Q: The target is a DUF4907 domain-containing protein from Chitinophagaceae.

Target sequence: MIFAVTQYYKHSNNNIVLNTRLTKSGWGYDIYVKGKLFITQDNIPSIIGNKAFKTEEDAKKIGNLMVLKMKQNQIPNITEQELDSCNITR

Starting binder: SLLREKAEKFLKELKELIDSGKDGLKEAFLNLFEEFVKDVDPSRFSVMFNKGQGIFNAAEKIKDPKERKKFLKKEYKKYKKDLKEHVEKLDNQ

Computed backbone of the complex, before any changes:
């Protein structure tokens, strides 16, 4: 299932691919650029305490926002307002 | 390397910012980080950027200026170590 989604995303005119990943602490994600691992995000960004995402859905929401910003050639920063807008559980 | 030199400059300026007691530390951090990643792919530093943002987000919630500075100095030591390790990994690729 995740493999099929990853293949579709790679064929969508971008070399930037998001994969969610389950860790001991909860959910995180990896971002690949041109097939090479570029970002490993184990924790909710911009929150102190090394807290993992509680659900895959939350990790995917924020990971996709980072990918969008990367496609726009921006620093993929995540603000507390963006976490709140995405209803990320802390 | 040039990346290592830029990181050392950024870390020095970040320490000076923390020591200054200025208002608007989070915005100042953003400006320093943007200068640090000027002329490089900023996505390479996204984890370090967001980690720093988390430190300053937490600092904003500390109302006592003395406790806030103490917190920032403690977190700076950890952040400096993490950033130097990240830069070394990039230089050794």
């Amino acid at each position: 299932m995740i493999f099929a989604v990853t293949q579709y995303y790679k064929h969508s005119n971008n070399n930037i691919v998001l994969n969610t990943r389950l860790t001991k602490s909860g959910w995180g994600y990896d971002i690949y650029v041109k097939g090479k691992l570029f970002i490993t995000q184990d924790n909710i960004p911009s929150i102190i305490g090394n807290k993992a995402f509680k659900t895959e859905e939350d990790a995917k929401k924020i990971g996709n926002l980072m990918v969008l910003k990367m496609k726009q050639n921006q620093i993929p920063n995540i603000t507390e307002q963006e976490l709140d807008s995405c209803n990320i559980t802390r | 390397s040039l990346l290592r030199e830029k990181a050392e400059k950024f870390l020095k300026e970040l320490k000076e910012l923390i020591d200054s007691g200025k208002d608007g530390l989070k915005e100042a951090f953003l400006n320093l980080f943007e200068e640090f990643v000027k002329d490089v792919d900023p996505s390479r530093f996204s984890v370090m950027f967001n980690k720093g943002q988390g430190i300053f987000n937490a600092a904003e919630k500390i109302k006592d200026p003395k406790e806030r500075k103490k917190f920032l100095k403690k977190e700076y030591k950890k952040y400096k170590k993490d950033l130097k390790e990240h830069v070394e990994k990039l230089d050794n690729q």

A: All structures and outcomes here are computed, and none has been tested by experiment.

Q: The first trial is S43D, in the binder's third helix, where the serine rests against target F38 and M70. Would dropping this mutation mean missing a better binder?

A: No, drop it; predicted binding declines sharply, and the binder has no reliable placement. A charged carboxylate is probably costly to bury against two nonpolar side chains.

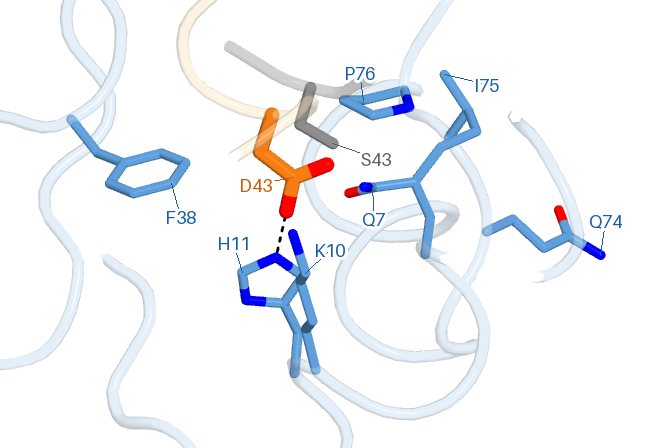
S43D near target F38, I75 and P76, with the old side chain gray, the new one orange and target residues blue. Each close-up shows one of several predicted models, with close polar atoms joined by dashes; the text follows the consensus of the predictions, so the two can differ.

Q: Binder S46, a turn further along, lies against target P76. Say what S46W does to the interaction.

A: It loosens the predicted interaction and leaves the pose uncertain. Tryptophan's double ring may need more room than there is beside that target loop.

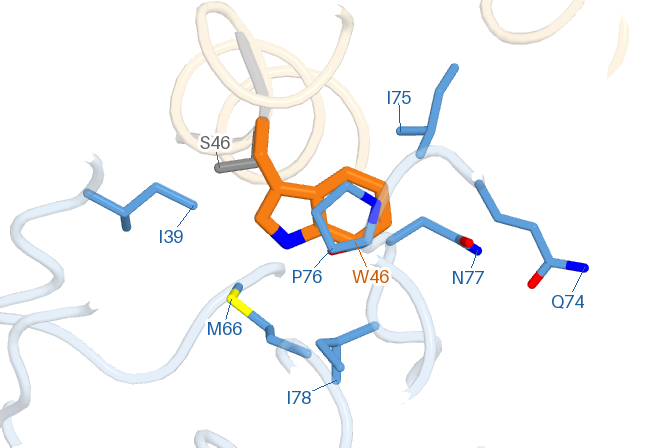
S46W laid onto the earlier pose, near target I39, M66 and P76.

Q: Binder V47 only grazes the target strand at I39, T40 and Q41. Describe the change in predicted affinity from V47P.

A: Predicted affinity falls, and no dependable pose emerges. Proline lacks the backbone NH that helical hydrogen bonding uses, so it may distort the binding helix.

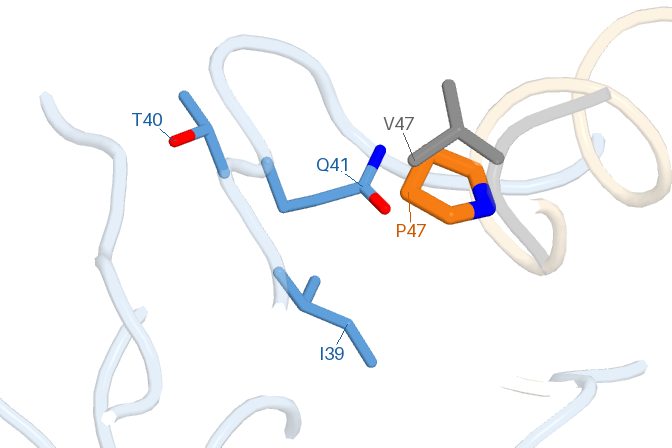
V47P beside target I39, T40 and Q41.

Q: Binder Q53 hydrogen-bonds to target S46 and the backbone of target I78. What's the binding verdict on Q53M?

A: Unfavorable: much weaker predicted binding, with no trustworthy model of the complex. Methionine is about as long as glutamine but lacks its amide, which suggests that the hydrogen bonds matter more than filling the space.

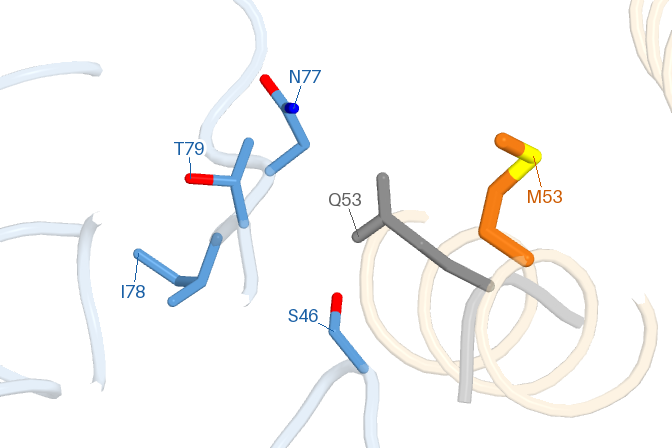
Q53M with target S46, N77 and I78.

Q: Binder P42, early in the third helix, touches target I75. Verdict on P42A?

A: Detrimental, by prediction, and the binder's position becomes unclear. Alanine may simply offer I75 too little hydrocarbon surface.

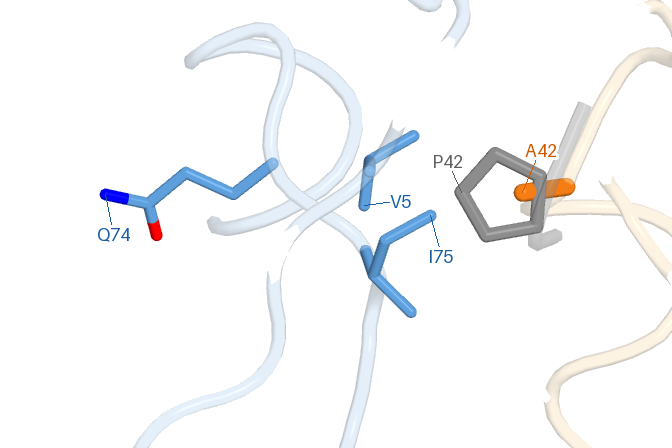
P42A near target Q74 and I75.

Q: Binder N50 sits against target P45 and hydrogen-bonds to target S46, including backbone to backbone, and to the backbone of P76 and I78. Does binding get worse or better with N50I?

A: Worse, most likely, and the prediction settles on no firm pose. Asparagine links two target loops here, and isoleucine's side chain cannot hydrogen-bond to either.

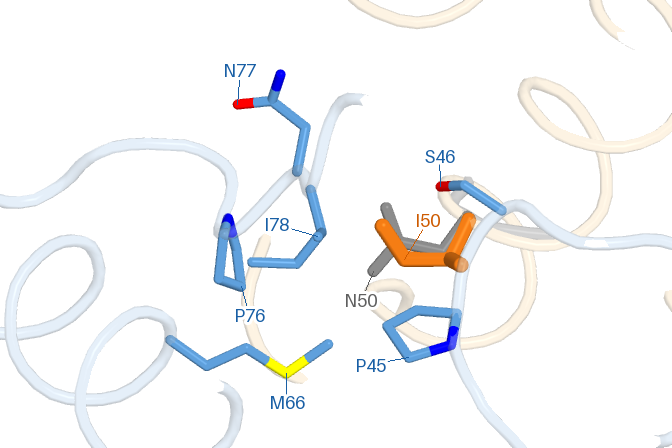
N50I laid onto the earlier pose, among target P45, S46, P76 and I78.

Q: Binder N57 hydrogen-bonds to the backbone of target S46 and leans on target E80. Would setting N57K aside lose a better binder?

A: No, predicted binding drops steeply, with no credible pose. Lysine might seem a natural partner for E80, but binder K61 already forms a salt bridge there, and the longer side chain probably gives up the backbone hydrogen bond.

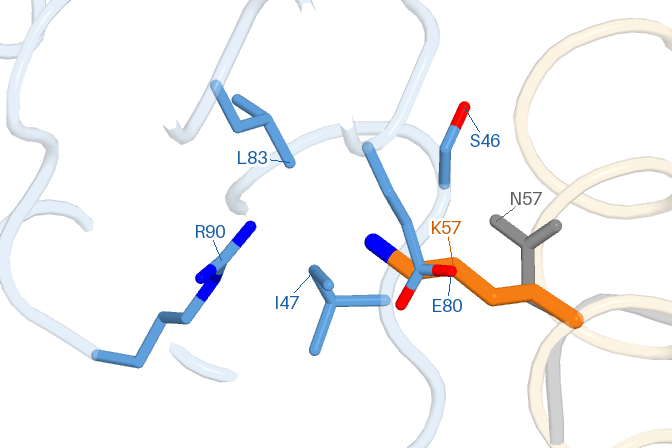
N57K laid onto the earlier pose, near target S46, I47 and E80.

Q: Binder G54 just brushes target S46, I47 and I48. What does G54I do to the interaction?

A: It greatly loosens the modelled interaction, and the docking is unresolved. Glycine's light contact may mark a place where the helix passes too close to the loop to admit a branched side chain.

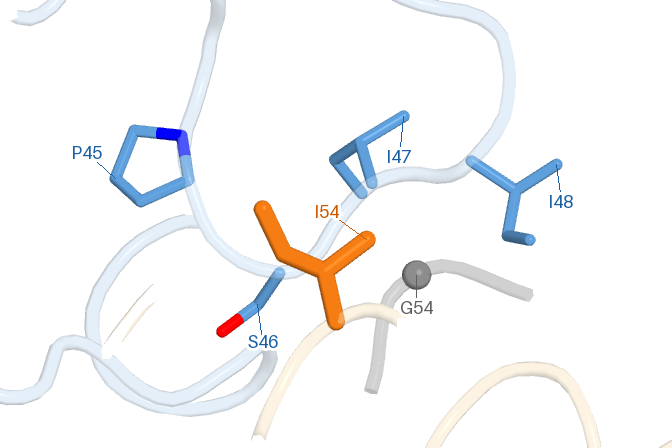
G54I facing target P45, S46, I47 and I48.

Q: Binder R44 lies against target F38. How does predicted affinity change with R44F?

A: It falls, and the placement is doubtful. Pairing two aromatic rings sounds reasonable, but arginine's flexible chain and flat, charged tip may suit F38 better.

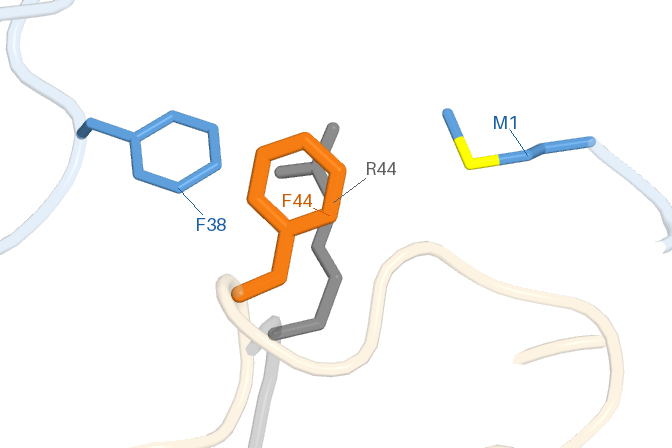
R44F near target M1 and F38.

Q: Back to binder N57, with its hydrogen bond to the target S46 backbone and its contact with E80. What's the binding verdict on N57H?

A: Unfavorable: far weaker predicted binding and no secure pose. Histidine can donate a hydrogen bond, but its ring is bulkier and presents the donor differently. Together with the lysine result, this suggests that the site suits a compact amide.

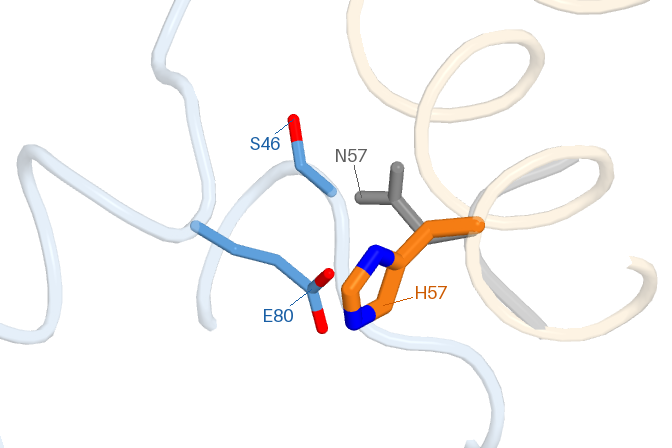
N57H laid onto the earlier pose, with target S46 and E80.

Q: Binder N50 contacts target P45 and bonds to target S46, P76 and I78. Verdict on N50Y?

A: Strongly detrimental in the prediction, which cannot place the binder with confidence. Tyrosine is probably too large for this spot, with its hydroxyl too far out to replace the amide's bonds.

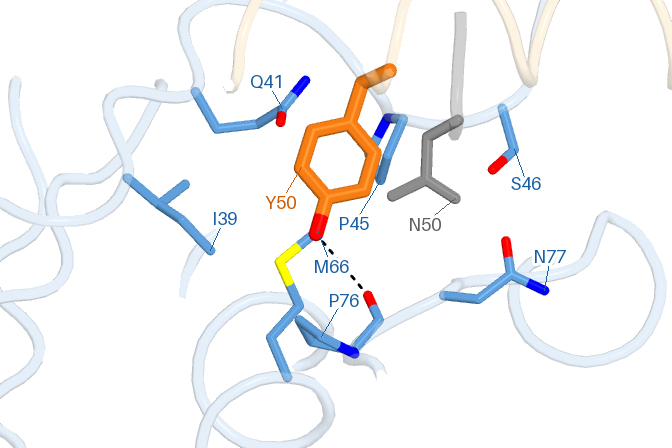
N50Y among target Q41, P45, S46 and P76.

Q: N50D changes that same asparagine between the target's S46 and P76 loops. Is binding worse or better?

A: Much worse, by prediction, again without a convincing pose. Aspartate keeps the shape, but it is charged and cannot donate side-chain hydrogen bonds to backbone carbonyls. All three replacements point to a need for asparagine's size and amide chemistry together. The starting design remains the incumbent.

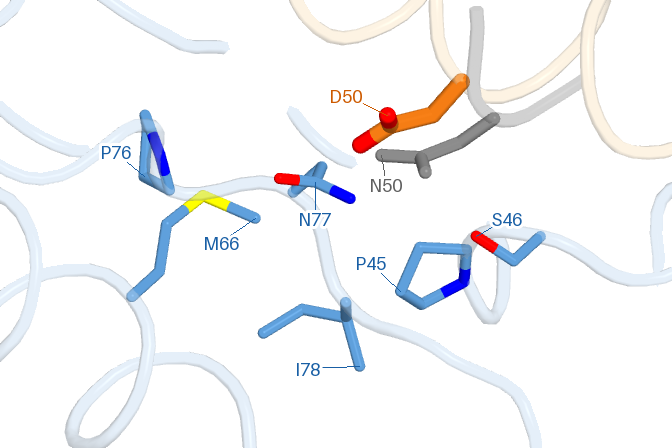
N50D among target P45, S46, P76 and I78.

Q: S46G alters the binder serine that rests on target P76. Would dropping it mean missing a better binder?

A: Yes, keep it; predicted binding is far better, and this becomes the incumbent. G46 only skims target I75 and P76. Elsewhere, binder P42 gains contact with target Q74 and binder V47 with target I39, while binder F71 loses contact with target I48. Removing the side chain plausibly lets the helix settle closer, which also fits tryptophan faring worse than serine.

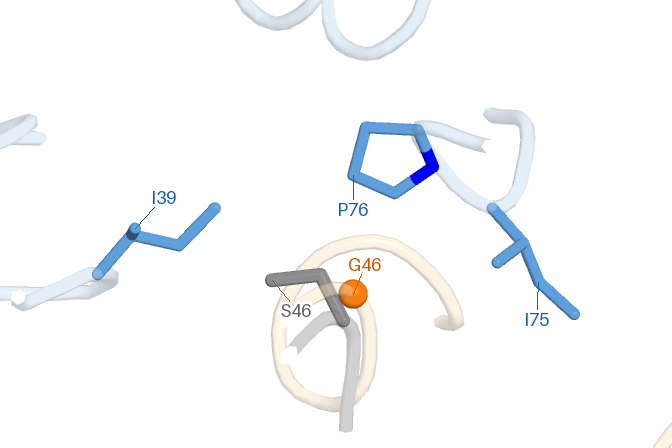
S46G near target I39, I75 and P76.

Q: With S46G carried forward, binder K66, in the fourth helix, has no lasting contact with the target. Say what K66E does to the interaction.

A: Nothing notable; the predicted interaction holds. The glutamate makes no steady contact either, so the charge reversal is probably too remote to matter. The incumbent keeps K66.

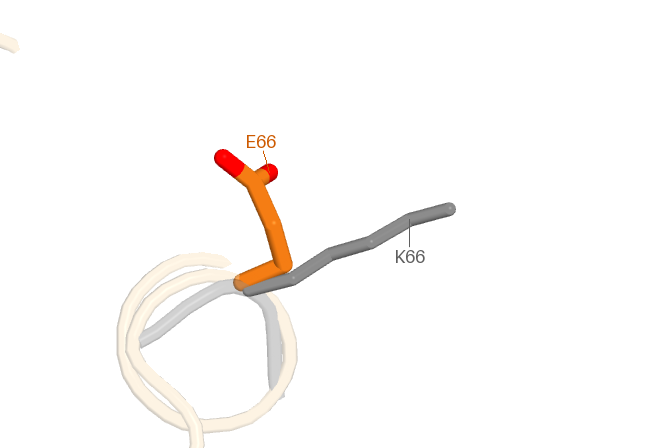
K66E, with the old binder laid onto the new pose and no target residue close enough to draw.

Q: In the incumbent, binder P42 touches target Q74 and I75. Describe the change in predicted affinity from P42K.

A: Predicted affinity rises, making S46G/P42K the incumbent. K42 lies against I75 but gives up Q74, and it forms no salt bridge. Lysine's long hydrocarbon stem may cover I75 in a way alanine could not, although alanine was tried before S46G. The contacts alone do not explain the gain over proline.

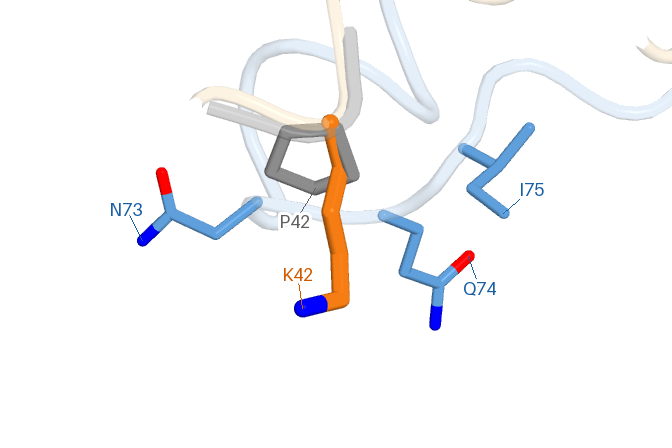
P42K beside target N73, Q74 and I75.

Q: Binder E5, in the first helix, makes no regular contact with the target. What's the binding verdict on E5K?

A: Indifferent: no real change in predicted binding. The lysine also stays clear of the target, presumably leaving the interface undisturbed. The mutation is not carried forward.

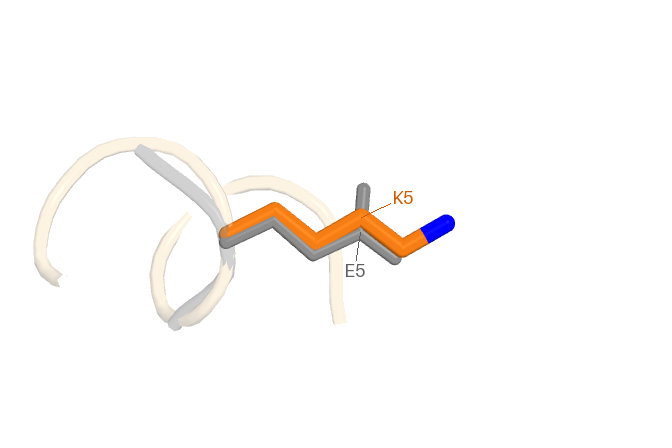
E5K, with no target residue near enough to be shown.

Q: In the S46G/P42K incumbent, binder S43 rests on target M70. Verdict on S43D in this setting?

A: Detrimental, by a large predicted margin. This time there is a pose to inspect: D43 presses against target F38 and M70, while binder N50 loses its packing against target S46, though not its hydrogen bonds. Touching more of the target need not help, and a charge beside nonpolar residues is the likely problem in both backgrounds.

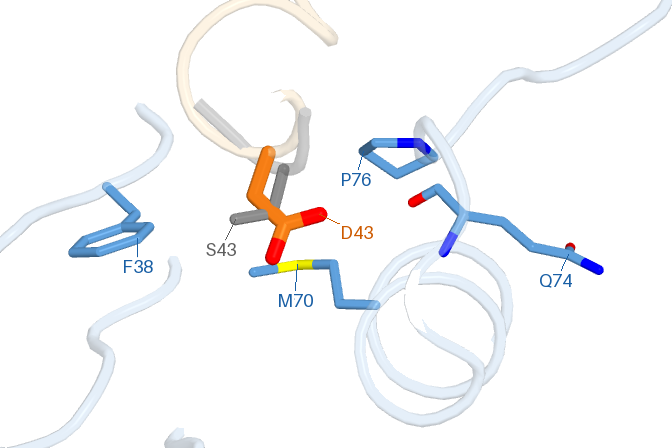
S43D with target F38, M70, Q74 and P76.

Q: Binder G46 makes only glancing contact with target I75 and P76. Does binding get worse or better with G46S, which restores the serine while keeping K42?

A: Far worse, the prediction indicates. The serine meets P76 again, but binder V37 loses contact with target I75, and binder N50 no longer nestles against target S46. Even a small side chain seems to act as a wedge here, so glycine stays.

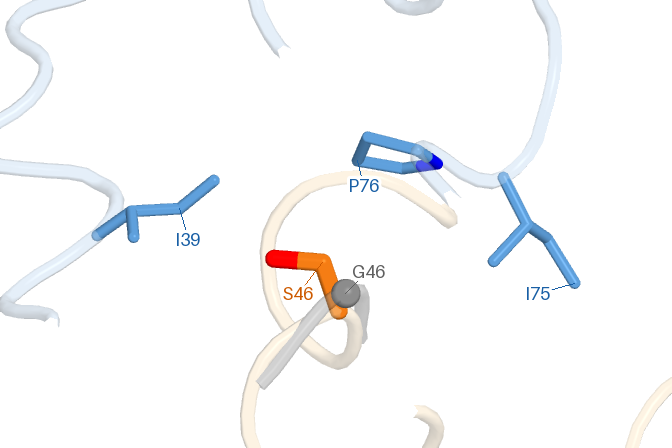
G46S near target I39, I75 and P76.

Q: In the incumbent, binder V47 is only lightly in touch with target I39, T40 and Q41. Would leaving out V47I mean missing a better binder?

A: No, leave it out; predicted binding declines steeply. Isoleucine does make fuller contact with target I39 and Q41, so the contacts do not readily explain the loss. Its extra carbon may prop the helix away from the target. Proline also fared worse here, perhaps for backbone reasons.

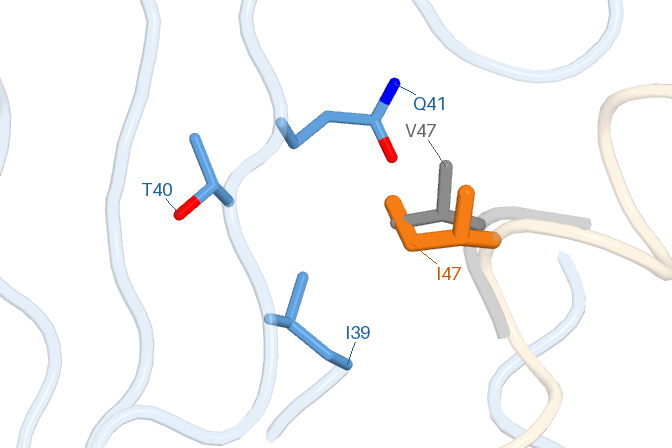
V47I against target I39, T40 and Q41.

Q: Which design comes out best overall?

A: It is S46G/P42K, which has a confidently modelled interface and is predicted to bind far better than the start.

Final binder: SLLREKAEKFLKELKELIDSGKDGLKEAFLNLFEEFVKDVDKSRFGVMFNKGQGIFNAAEKIKDPKERKKFLKKEYKKYKKDLKEHVEKLDNQ

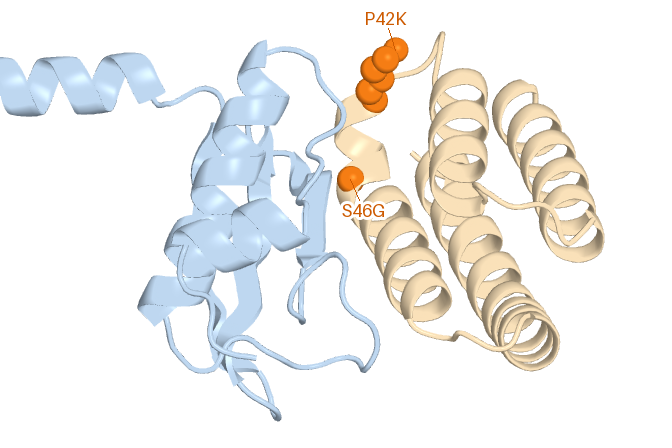
The final complex, with the target pale blue, the binder pale orange and the side chains that differ from the start as orange spheres.

Q: What does this target want from a binder?

A: The predictions favor a helix that lies close against two target loops, P45 to I48 and Q74 to I78, and holds them with neutral amides. Binder N50 bonds to target S46 and the backbone of P76 and I78. Binder Q53 bonds to target S46, N77 and the I78 backbone, and binder N57 to the target S46 backbone. Every replacement tried at these three positions lowers predicted binding.

Close approach seems to call for glycine at binder positions 46 and 54, and valine is preferred to isoleucine or proline at 47. The predictions also favor lysine at 42 against target I75, uncharged serine at 43 against target M70, and arginine at 44 against target F38, even with the like charge of target K36 nearby.

Around this core, binder F33, V37 and F49 gather on target I75, binder A58 and F71 cover target I48, and binder K61 pairs with target E80. These look like useful supports, though no trial changes them.

The things to avoid, by these predictions, are added bulk where the helix meets the target, aspartate at binder position 43 or 50, and trading an amide's hydrogen bonds for hydrophobic surface. Reversing the charge at binder position 5 or 66, away from the interface, makes little predicted difference.